Varying a nanobody against a response regulator receiver domain

The target was a response regulator receiver domain-containing protein.

Target sequence: MKVAIVDDDPSVRKALARVLATEEVETSTFASGAEFLDSLTEQIPDCLMLDLQMPGMNGLDVQLALREAGFSTPVIIITANEDSSFVKRTLEAGAIACFAKPIDIRLLLETIQRTVAGNRTQRT

Starting nanobody, numbered sequentially along the chain: QLQLVESGGGLVQAGGSLRLSCTASGSGFLMGWFRQGPGKEREFVAYILVRSGSTYYADSVKGRFTISRDNAKNTLYLQMNSLKSEDTAVYYCAALYNVGGVYHVWGKGTRVTVSS

Co-folded model of the target and the binder:
């Protein structure tokens, strides 16, 4: 399972990559939406963790570009700002979840596992 | 057979301006400019999202360069102002397409030389 992490904050990228490594999740990290979109020539991730507030090309821009390019990659939004109108737009664009910073790591991991590896808790 | 053709390169004095053009036979979803200076690896300059028009710049050119696109002509531009000798490079137009997979299409490059 491979997860892409897009956040312009290097501390956030490192922290999330380290947490996911403890769960044997392979990660790729990107400092910008442009860098991530460029990486699609190399690989397509199973899930995208996407910072909403980045300069220039923000998380919503990246999400919409993925849809325009024909990708159905699951997108988890991460935001320092809980402004409901911006978050609502990302959910309407098809994001599967939105997490406020600082991130609840256990809930994040549960969300990733349900999305990529299937959902054992819903098969009862 | 997607093709990108750059033009507008040349010799310019430091502090001057130059506008590069790239004519494309298709647009992709992301278009941009890269450059390769003497003895250096190719480096990112700027990107533009085709649909939204949102832009992203390398720190070294931010505030001096402007990427834009004419949708009707399928032409990509790079307006370069306040040029420095460090901007001397071959500039490449690039586009990302998703046609049975994601790949770059590259132009042949146009040379920009900034003299002091």
């Amino acid at each position: 399972m491979k997860v892409a992490i897009v956040d312009d904050d290097p501390s956030v990228r490192k922290a999330l990559a380290r947490v996911l490594a403890t769960e044997e999740v392979e990660t790729s990290t990107f400092a910008s939406g442009a860098e991530f979109l460029d990486s699609l020539t190399e690989q397509i991730p199973d899930c995208l963790m996407l910072d909403l507030q980045m300069p220039g090309m923000n998380g919503l821009d990246v999400q919409l570009a993925l849809r325009e390019a024909g990708f159905s990659t699951p997108v988890i939004i991460i935001t320092a700002n809980e402004d409901s109108s911006f978050v609502k737009r990302t959910l309407e664009a098809g994001a599967i979840a939105c997490f406020a910073k600082p991130i609840d790591i256990r809930l994040l991991l549960e969300t990733i596992q349900r999305t990529v590896a299937g959902n054992r808790t819903q098969r009862t | 057979q997607l093709q990108l053709v750059e033009s507008g390169g040349g010799l310019v004095q430091a502090g001057g301006s130059l506008r590069l053009s790239c004519t494309a036979s298709g647009s992709g979803f992301l278009m941009g400019w890269f450059r390769q200076g003497p003895g250096k690896e190719r480096e990112f300059v700027a990107y533009i999202l085709v649909r939204s028009g949102s832009t992203y710049y390398a720190d070294s050119v931010k505030g001096r360069f402007t990427i834009s696109r004419d949708n009707a002509k399928n032409t990509l531009y790079l307006q370069m102002n306040s040029l420095k000798s460090e901007d001397t490079a071959v500039y490449y137009c690039a586009a990302l397409y998703n046609v049975g997979g994601v790949y770059h299409v590259w132009g042949k490059g146009t040379r920009v030389t900034v003299s002091s």

All structures and binding outcomes here were predicted by computation, and none was measured.

The first candidate changed the nanobody's Asn98 to Leu, Tyr103 to Lys and His104 to Arg. Asn98 had hydrogen bonded to the backbone of target Ala69 and rested on target Phe71, Tyr103 had grazed target Thr41, and His104 had hydrogen bonded to target Asp38. The predicted effect was negative, so the starting design remained the parent. No reliable binding pose emerged. Leucine's side chain cannot hydrogen bond, which may have contributed.

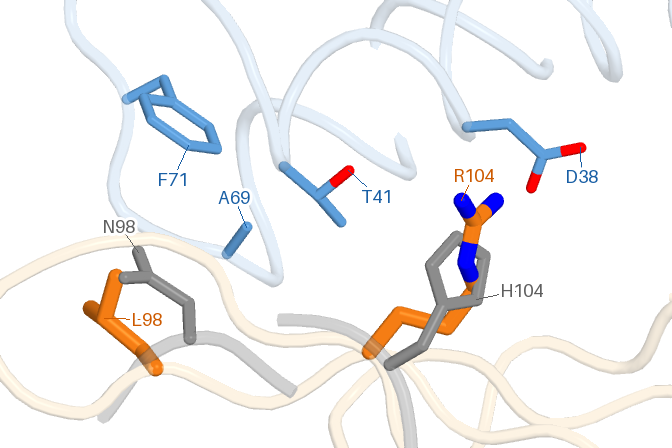
His104 to Arg and Asn98 to Leu, with old side chains gray, new ones orange, and target Asp38, Thr41, Ala69 and Phe71 blue. Only one of the repeated predictions is pictured each time, with dashes for its possible hydrogen bonds; only those that persist from model to model count as bonds in the text.

Next came Tyr47 to Trp, Ser52 to Arg and Val102 to Trp. On the target, Tyr47 had hydrogen bonded to Asp38, Ser52 had brushed Asp61, and Val102 had nestled against Leu40, Thr41 and Phe71. This candidate was expected to be a much weaker binder. Its position was uncertain, perhaps because three larger side chains crowded the interface.

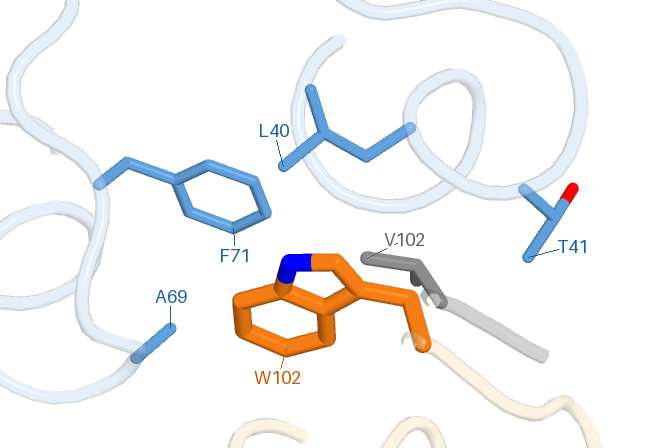
Val102 to Trp, overlaid on the parent's pose, with target Leu40, Thr41 and Phe71.

Tyr47 to Phe removed just the hydroxyl from the residue that hydrogen bonded to target Asp38. The modelled interface deteriorated, and the nanobody could not be placed with confidence. That suggested the hydroxyl helped anchor it.

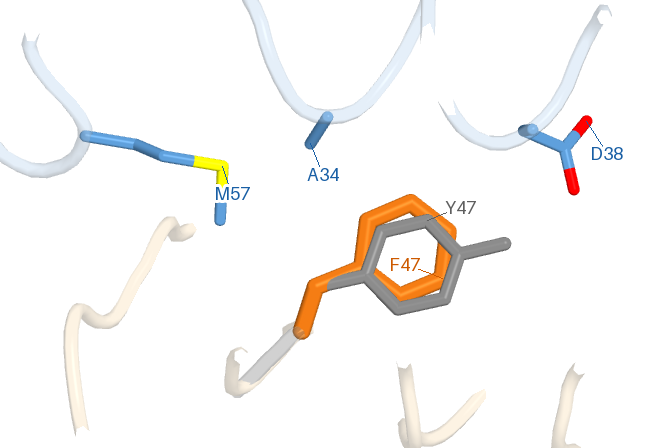
Tyr47 to Phe, overlaid on the parent's pose, with target Ala34, Asp38 and Met57.

Tyr103 to Phe made the same chemical change in a residue that only skimmed target Thr41. The predicted effect was neutral, and the parent stayed. Phenylalanine made the same faint contact, so this hydroxyl appeared to matter little.

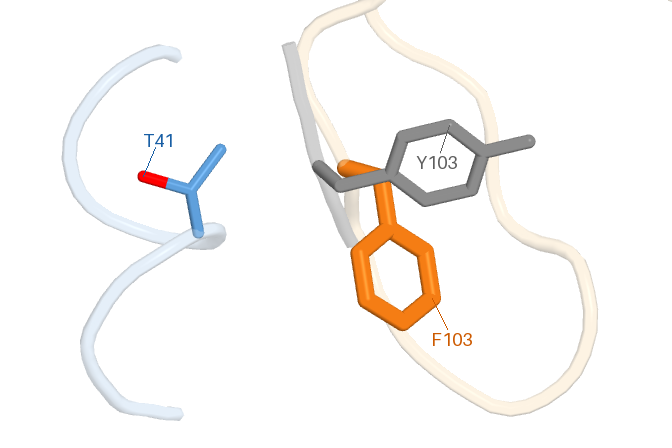
Tyr103 to Phe beside target Thr41.

Another candidate combined Tyr47 to Phe, Tyr56 to Gln and Tyr103 to His. Tyr56 had lain across target Ser32, Ala34 and Met57, while Tyr47 and Tyr103 had met target Asp38 and Thr41, respectively. The modelled interface improved, and this became the parent. Phe47, Gln56 and His103 only grazed target Met57, Gly56 and Thr41, respectively, and the nanobody's Asn98 lost its contact with target Phe71. These sparser contacts did not explain the gain.

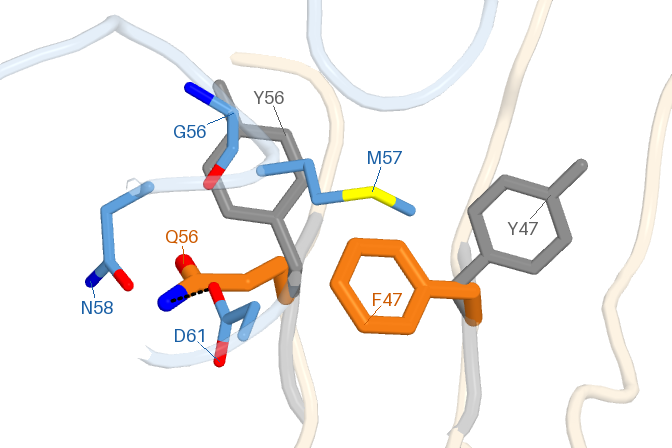
Tyr56 to Gln and Tyr47 to Phe near target Gly56 and Met57, with the old binder overlaid on the new pose.

Phe47 to Tyr was then paired with Arg51 to Thr. Phe47 had scarcely reached target Met57, and Arg51 had leaned on target Glu68. The candidate was expected to be a stronger binder, and both mutations were carried forward. Tyr47 sat against target Ala34 and Asp38 and regained its hydrogen bond to the latter. Thr51 kept the contact with target Glu68, and the nanobody's Ser52 gained a hydrogen bond to target Asp61. The restored hydroxyl plausibly helped, though its effect could not be separated from the threonine's.

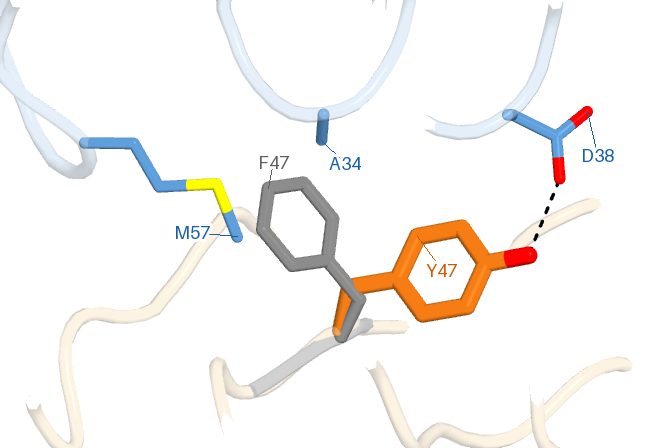
Phe47 to Tyr near target Ala34, Asp38 and Met57, with the old binder overlaid on the new pose.

Leu30 to Met altered a nanobody residue that rested against target Leu37. The predicted effect was positive, making this the new parent. Met30 reached both Ala34 and Leu37 on a target helix, and neighbouring Phe29 gained contact with that same leucine, although the nanobody's Ser52 lost its hydrogen bond. Methionine's longer, unbranched side chain probably fitted this nonpolar patch more closely.

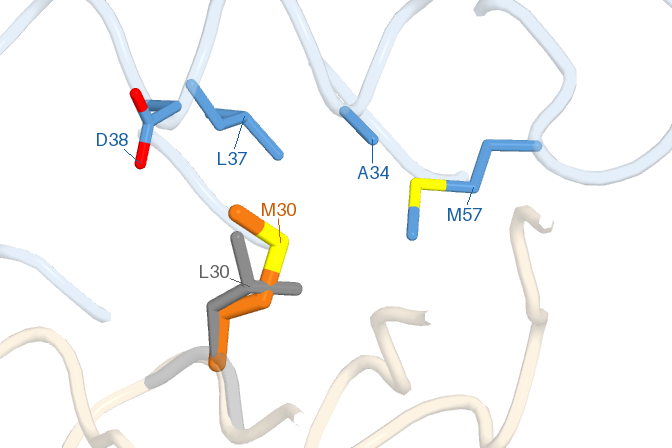
Leu30 to Met with target Ala34, Leu37, Asp38 and Met57.

Asn98 to Tyr replaced the amide that hydrogen bonded to the backbone of target Ala69 and, in this parent, again touched target Phe71. The modelled interface deteriorated sharply, leaving no dependable pose. A bulky ring likely could not reproduce the short amide's approach to the backbone.

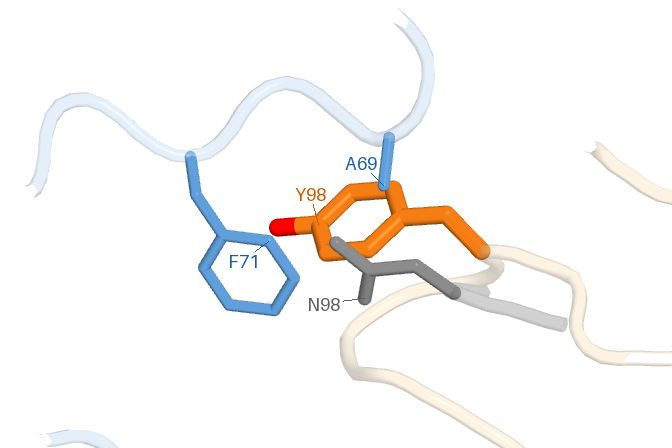
Asn98 to Tyr with target Ala69 and Phe71.

Tyr47 to Arg came together with Leu49 to Trp. Tyr47 had engaged target Ala34 and Asp38, and Leu49 had sat among target Met57, Asp61 and Ala65. The result was expected to be a far weaker binder, and its placement was unresolved. Arginine can pair with aspartate, but its geometry may have been unsuitable here, or tryptophan may have overfilled the leucine's space.

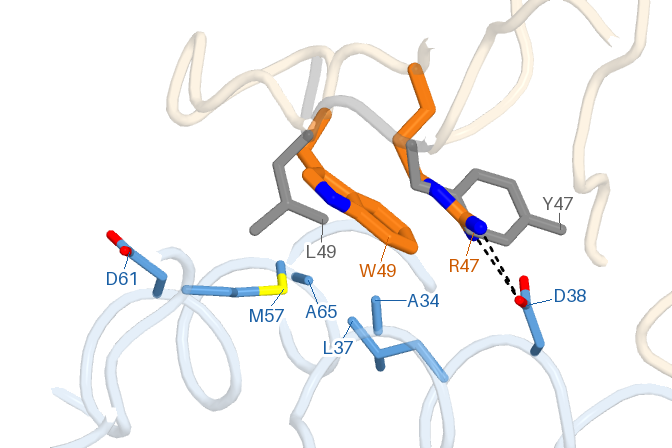
Leu49 to Trp and Tyr47 to Arg with target Asp38, Met57, Asp61 and Ala65.

The next candidate carried Phe29 to Leu, Leu49 to Gly and Val50 to Tyr. On the target, Phe29 had covered Leu37, Glu68 and Ala69, Leu49 had met Met57, Asp61 and Ala65, and Val50 had brushed Glu68. The predicted effect was strongly negative, with no trustworthy pose. Shrinking two hydrophobic side chains probably removed useful packing, though the added tyrosine could also have interfered.

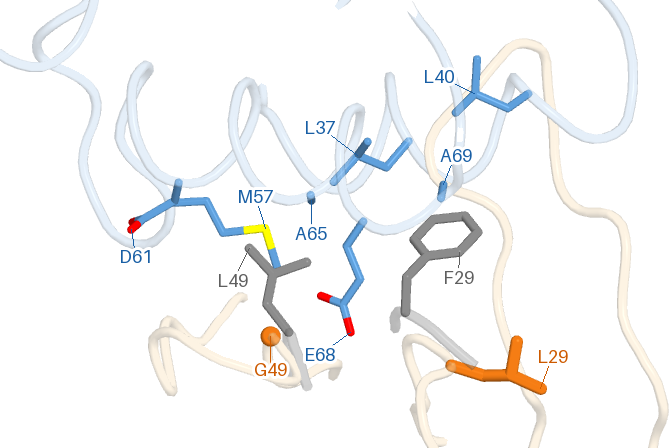
Phe29 to Leu and Leu49 to Gly, overlaid on the parent's pose, with target Leu37, Met57, Ala65 and Ala69.

Met30 to Leu, Thr51 to Arg and Gln56 to Tyr restored three starting residues. In the parent, Met30 touched target Ala34 and Leu37, Thr51 now hydrogen bonded to target Glu68, and Gln56 lay against target Ser32 and Ala34. The modelled interface deteriorated greatly. Of those target partners, Leu30 kept only Leu37, Tyr56 kept only Ala34, and Arg51 touched Glu68 without a hydrogen bond. The nanobody's Phe29, Tyr47 and Leu49 also lost packing, suggesting a looser fit overall.

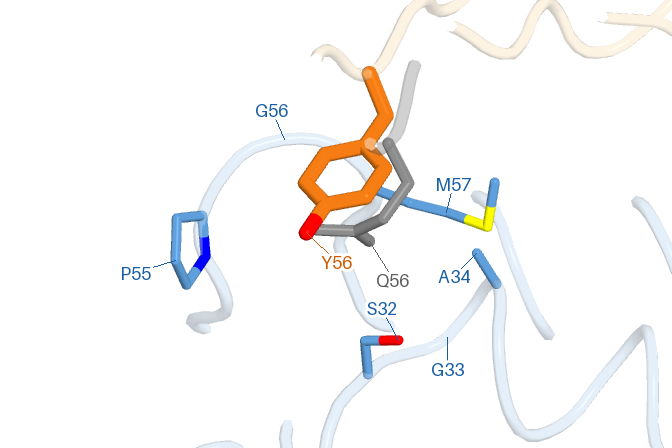
Gln56 to Tyr with target Ser32, Ala34, Gly56 and Met57.

Met30 to Tyr put an aromatic ring where methionine had met target Ala34 and Leu37. This was expected to be a much weaker binder, and no clear pose was found. A site that accommodated leucine and methionine may have been too tight for a rigid ring with a polar tip.

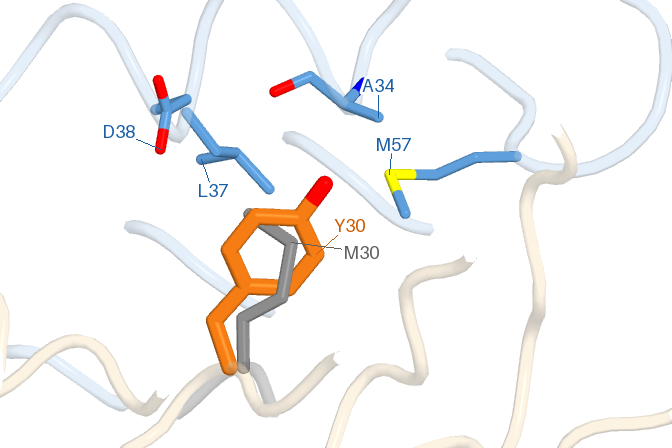
Met30 to Tyr with target Ala34, Leu37, Asp38 and Met57.

Met30 to Leu and Gln56 to Tyr were then joined by Asn98 to Lys. The first two positions had covered target Ser32, Ala34 and Leu37, while Asn98 had bonded to the backbone of target Ala69. The predicted effect was strongly negative. Lys98 touched target Phe71 but lacked the backbone bond, and Leu30 lost target Ala34, whereas Tyr56 kept glutamine's partners. Contacts also shifted at nanobody Phe29, Tyr47 and Thr51. The missing bond and reduced packing were both plausible causes.

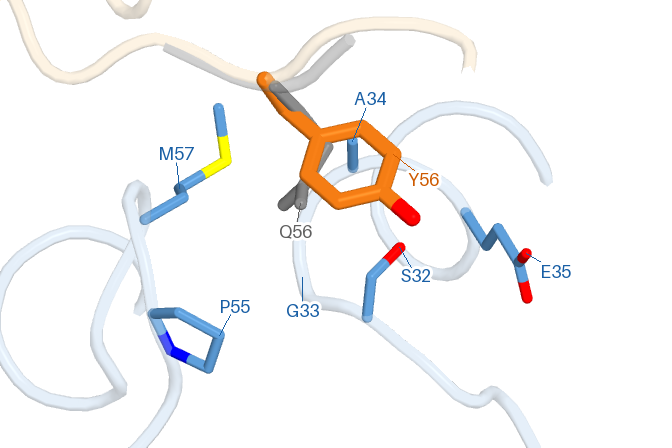
Gln56 to Tyr with target Ser32, Ala34, Glu35 and Met57.

Phe29 to Leu and His103 to Ala trimmed one residue lying on target Leu37, Glu68 and Ala69 and another that hardly reached target Thr41. The modelled interface deteriorated severely, and the new contacts could not be assigned. Phe29's broader contact made its loss the likelier cause, but neither mutation was tested alone.

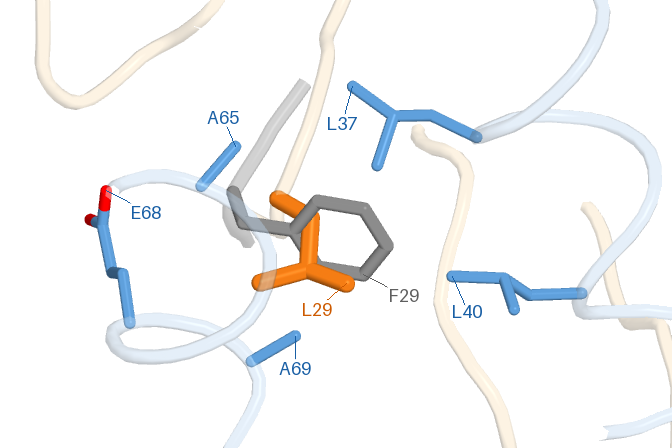
Phe29 to Leu, overlaid on the parent's pose, with target Leu37, Glu68 and Ala69.

Thr51 to Trp and Gln56 to Tyr enlarged the residue bonded to target Glu68 and the one beside target Ser32 and Ala34. A far weaker binder was expected. Tyr56 kept those contacts and added target Met57, but Trp51 merely grazed target Glu68, and the nanobody's Phe29 lost its packing there. Disruption around that glutamate seemed the more likely explanation.

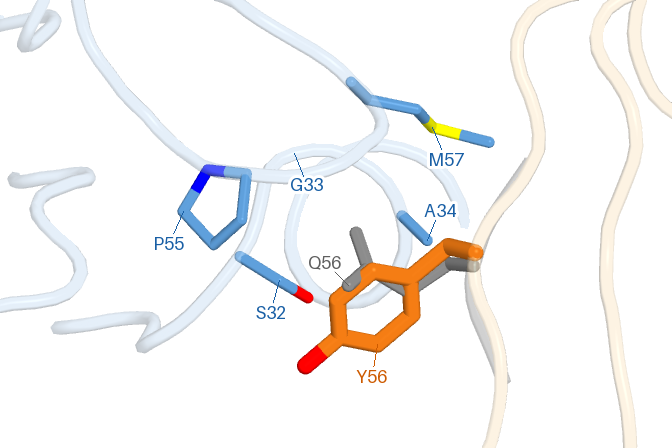
Gln56 to Tyr with target Ser32, Ala34, Pro55 and Met57.

Leu49 to Asp was combined with Val102 to Leu. Leu49 had contacted target Met57, Asp61 and Ala65, and Val102 had fitted against target Leu40, Thr41 and Phe71. The predicted effect was heavily negative, and the pose was uncertain. The new aspartate may have been repelled by target Asp61, while the longer leucine may have fitted poorly.

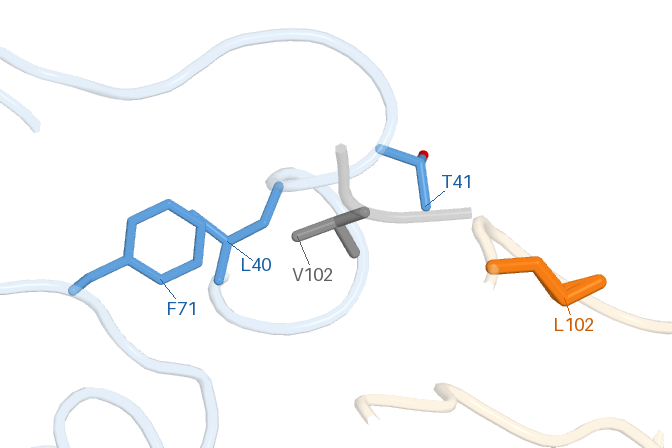
Val102 to Leu, overlaid on the parent's pose, with target Leu40, Thr41 and Phe71.

His104 to Arg, on its own, changed a residue that hydrogen bonded to target Asp38 and touched target Thr41. The modelled interface was about as good as before, and the parent stayed. Arg104 formed a salt bridge with the aspartate and kept the threonine contact. The nanobody's Met30 gained contact with target Asp38, while its Phe29 lost target Leu37, so gains and losses may have cancelled.

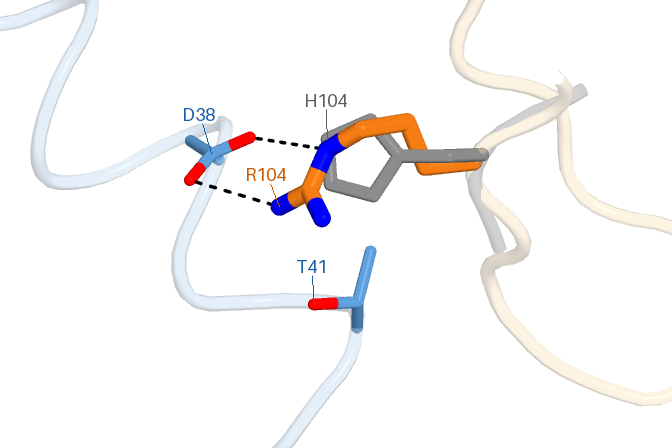
His104 to Arg with target Asp38 and Thr41.

Met30 to Leu, Thr51 to Arg and Asn98 to Tyr changed the residue lying on target Ala34 and Leu37 and those hydrogen bonded to target Glu68 and Ala69. This candidate was expected to be a much weaker binder and could not be reliably positioned. Tyr98 had been damaging alone and might have sufficed, although the other mutations could have contributed.

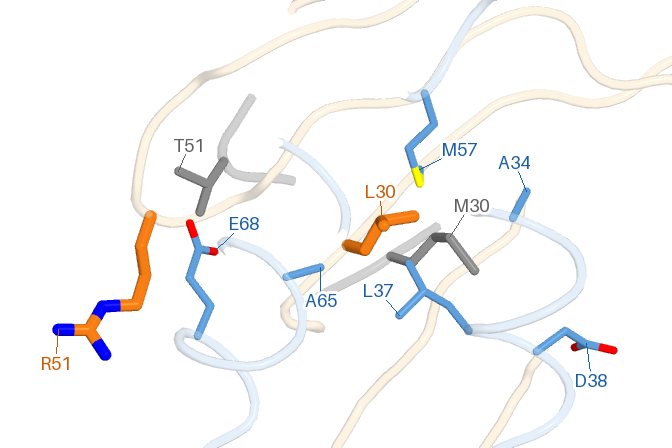
Met30 to Leu and Thr51 to Arg with target Ala34, Leu37 and Glu68.

The best design overall was the parent established by Leu30 to Met, which also carried Arg51 to Thr, Tyr56 to Gln and Tyr103 to His. It had a confidently modelled interface and was expected to be a far stronger binder than the start.

Final sequence: QLQLVESGGGLVQAGGSLRLSCTASGSGFMMGWFRQGPGKEREFVAYILVTSGSTQYADSVKGRFTISRDNAKNTLYLQMNSLKSEDTAVYYCAALYNVGGVHHVWGKGTRVTVSS

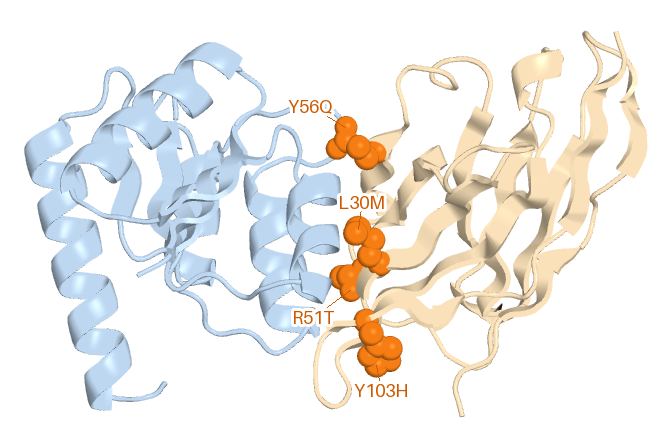
The final complex, with the target pale blue, the nanobody pale orange and side chains that differ from the start as orange spheres.

Taken together, the predictions favored closely fitted hydrophobic side chains against the target's helices and nearby loops. The nanobody's Phe29 and Met30 shared target Leu37, its Leu49 sat by target Met57 and Ala65, and its Val102 met target Leu40 and Phe71. At position 30, flexible methionine was preferred to leucine and strongly preferred to tyrosine.

They also favored well-placed hydrogen bonds: from Tyr47 and His104 to target Asp38, Ser54 to target Asp61, Thr51 to target Glu68, and Asn98 to the backbone of target Ala69. Arginine served about equally well at nanobody position 104, and position 103 appeared peripheral. Support for the nanobody's Thr51 and Gln56 came only from combined mutations, and its Ser54 was never varied.

The clearest changes to avoid in the binder were tyrosine at position 30 or 98 and removal of the Tyr47 hydroxyl on its own. With less certainty, because they came in combinations, the predictions also disfavored shrinking Phe29, enlarging Thr51 or Val102, and making Leu49 tiny, bulky or acidic.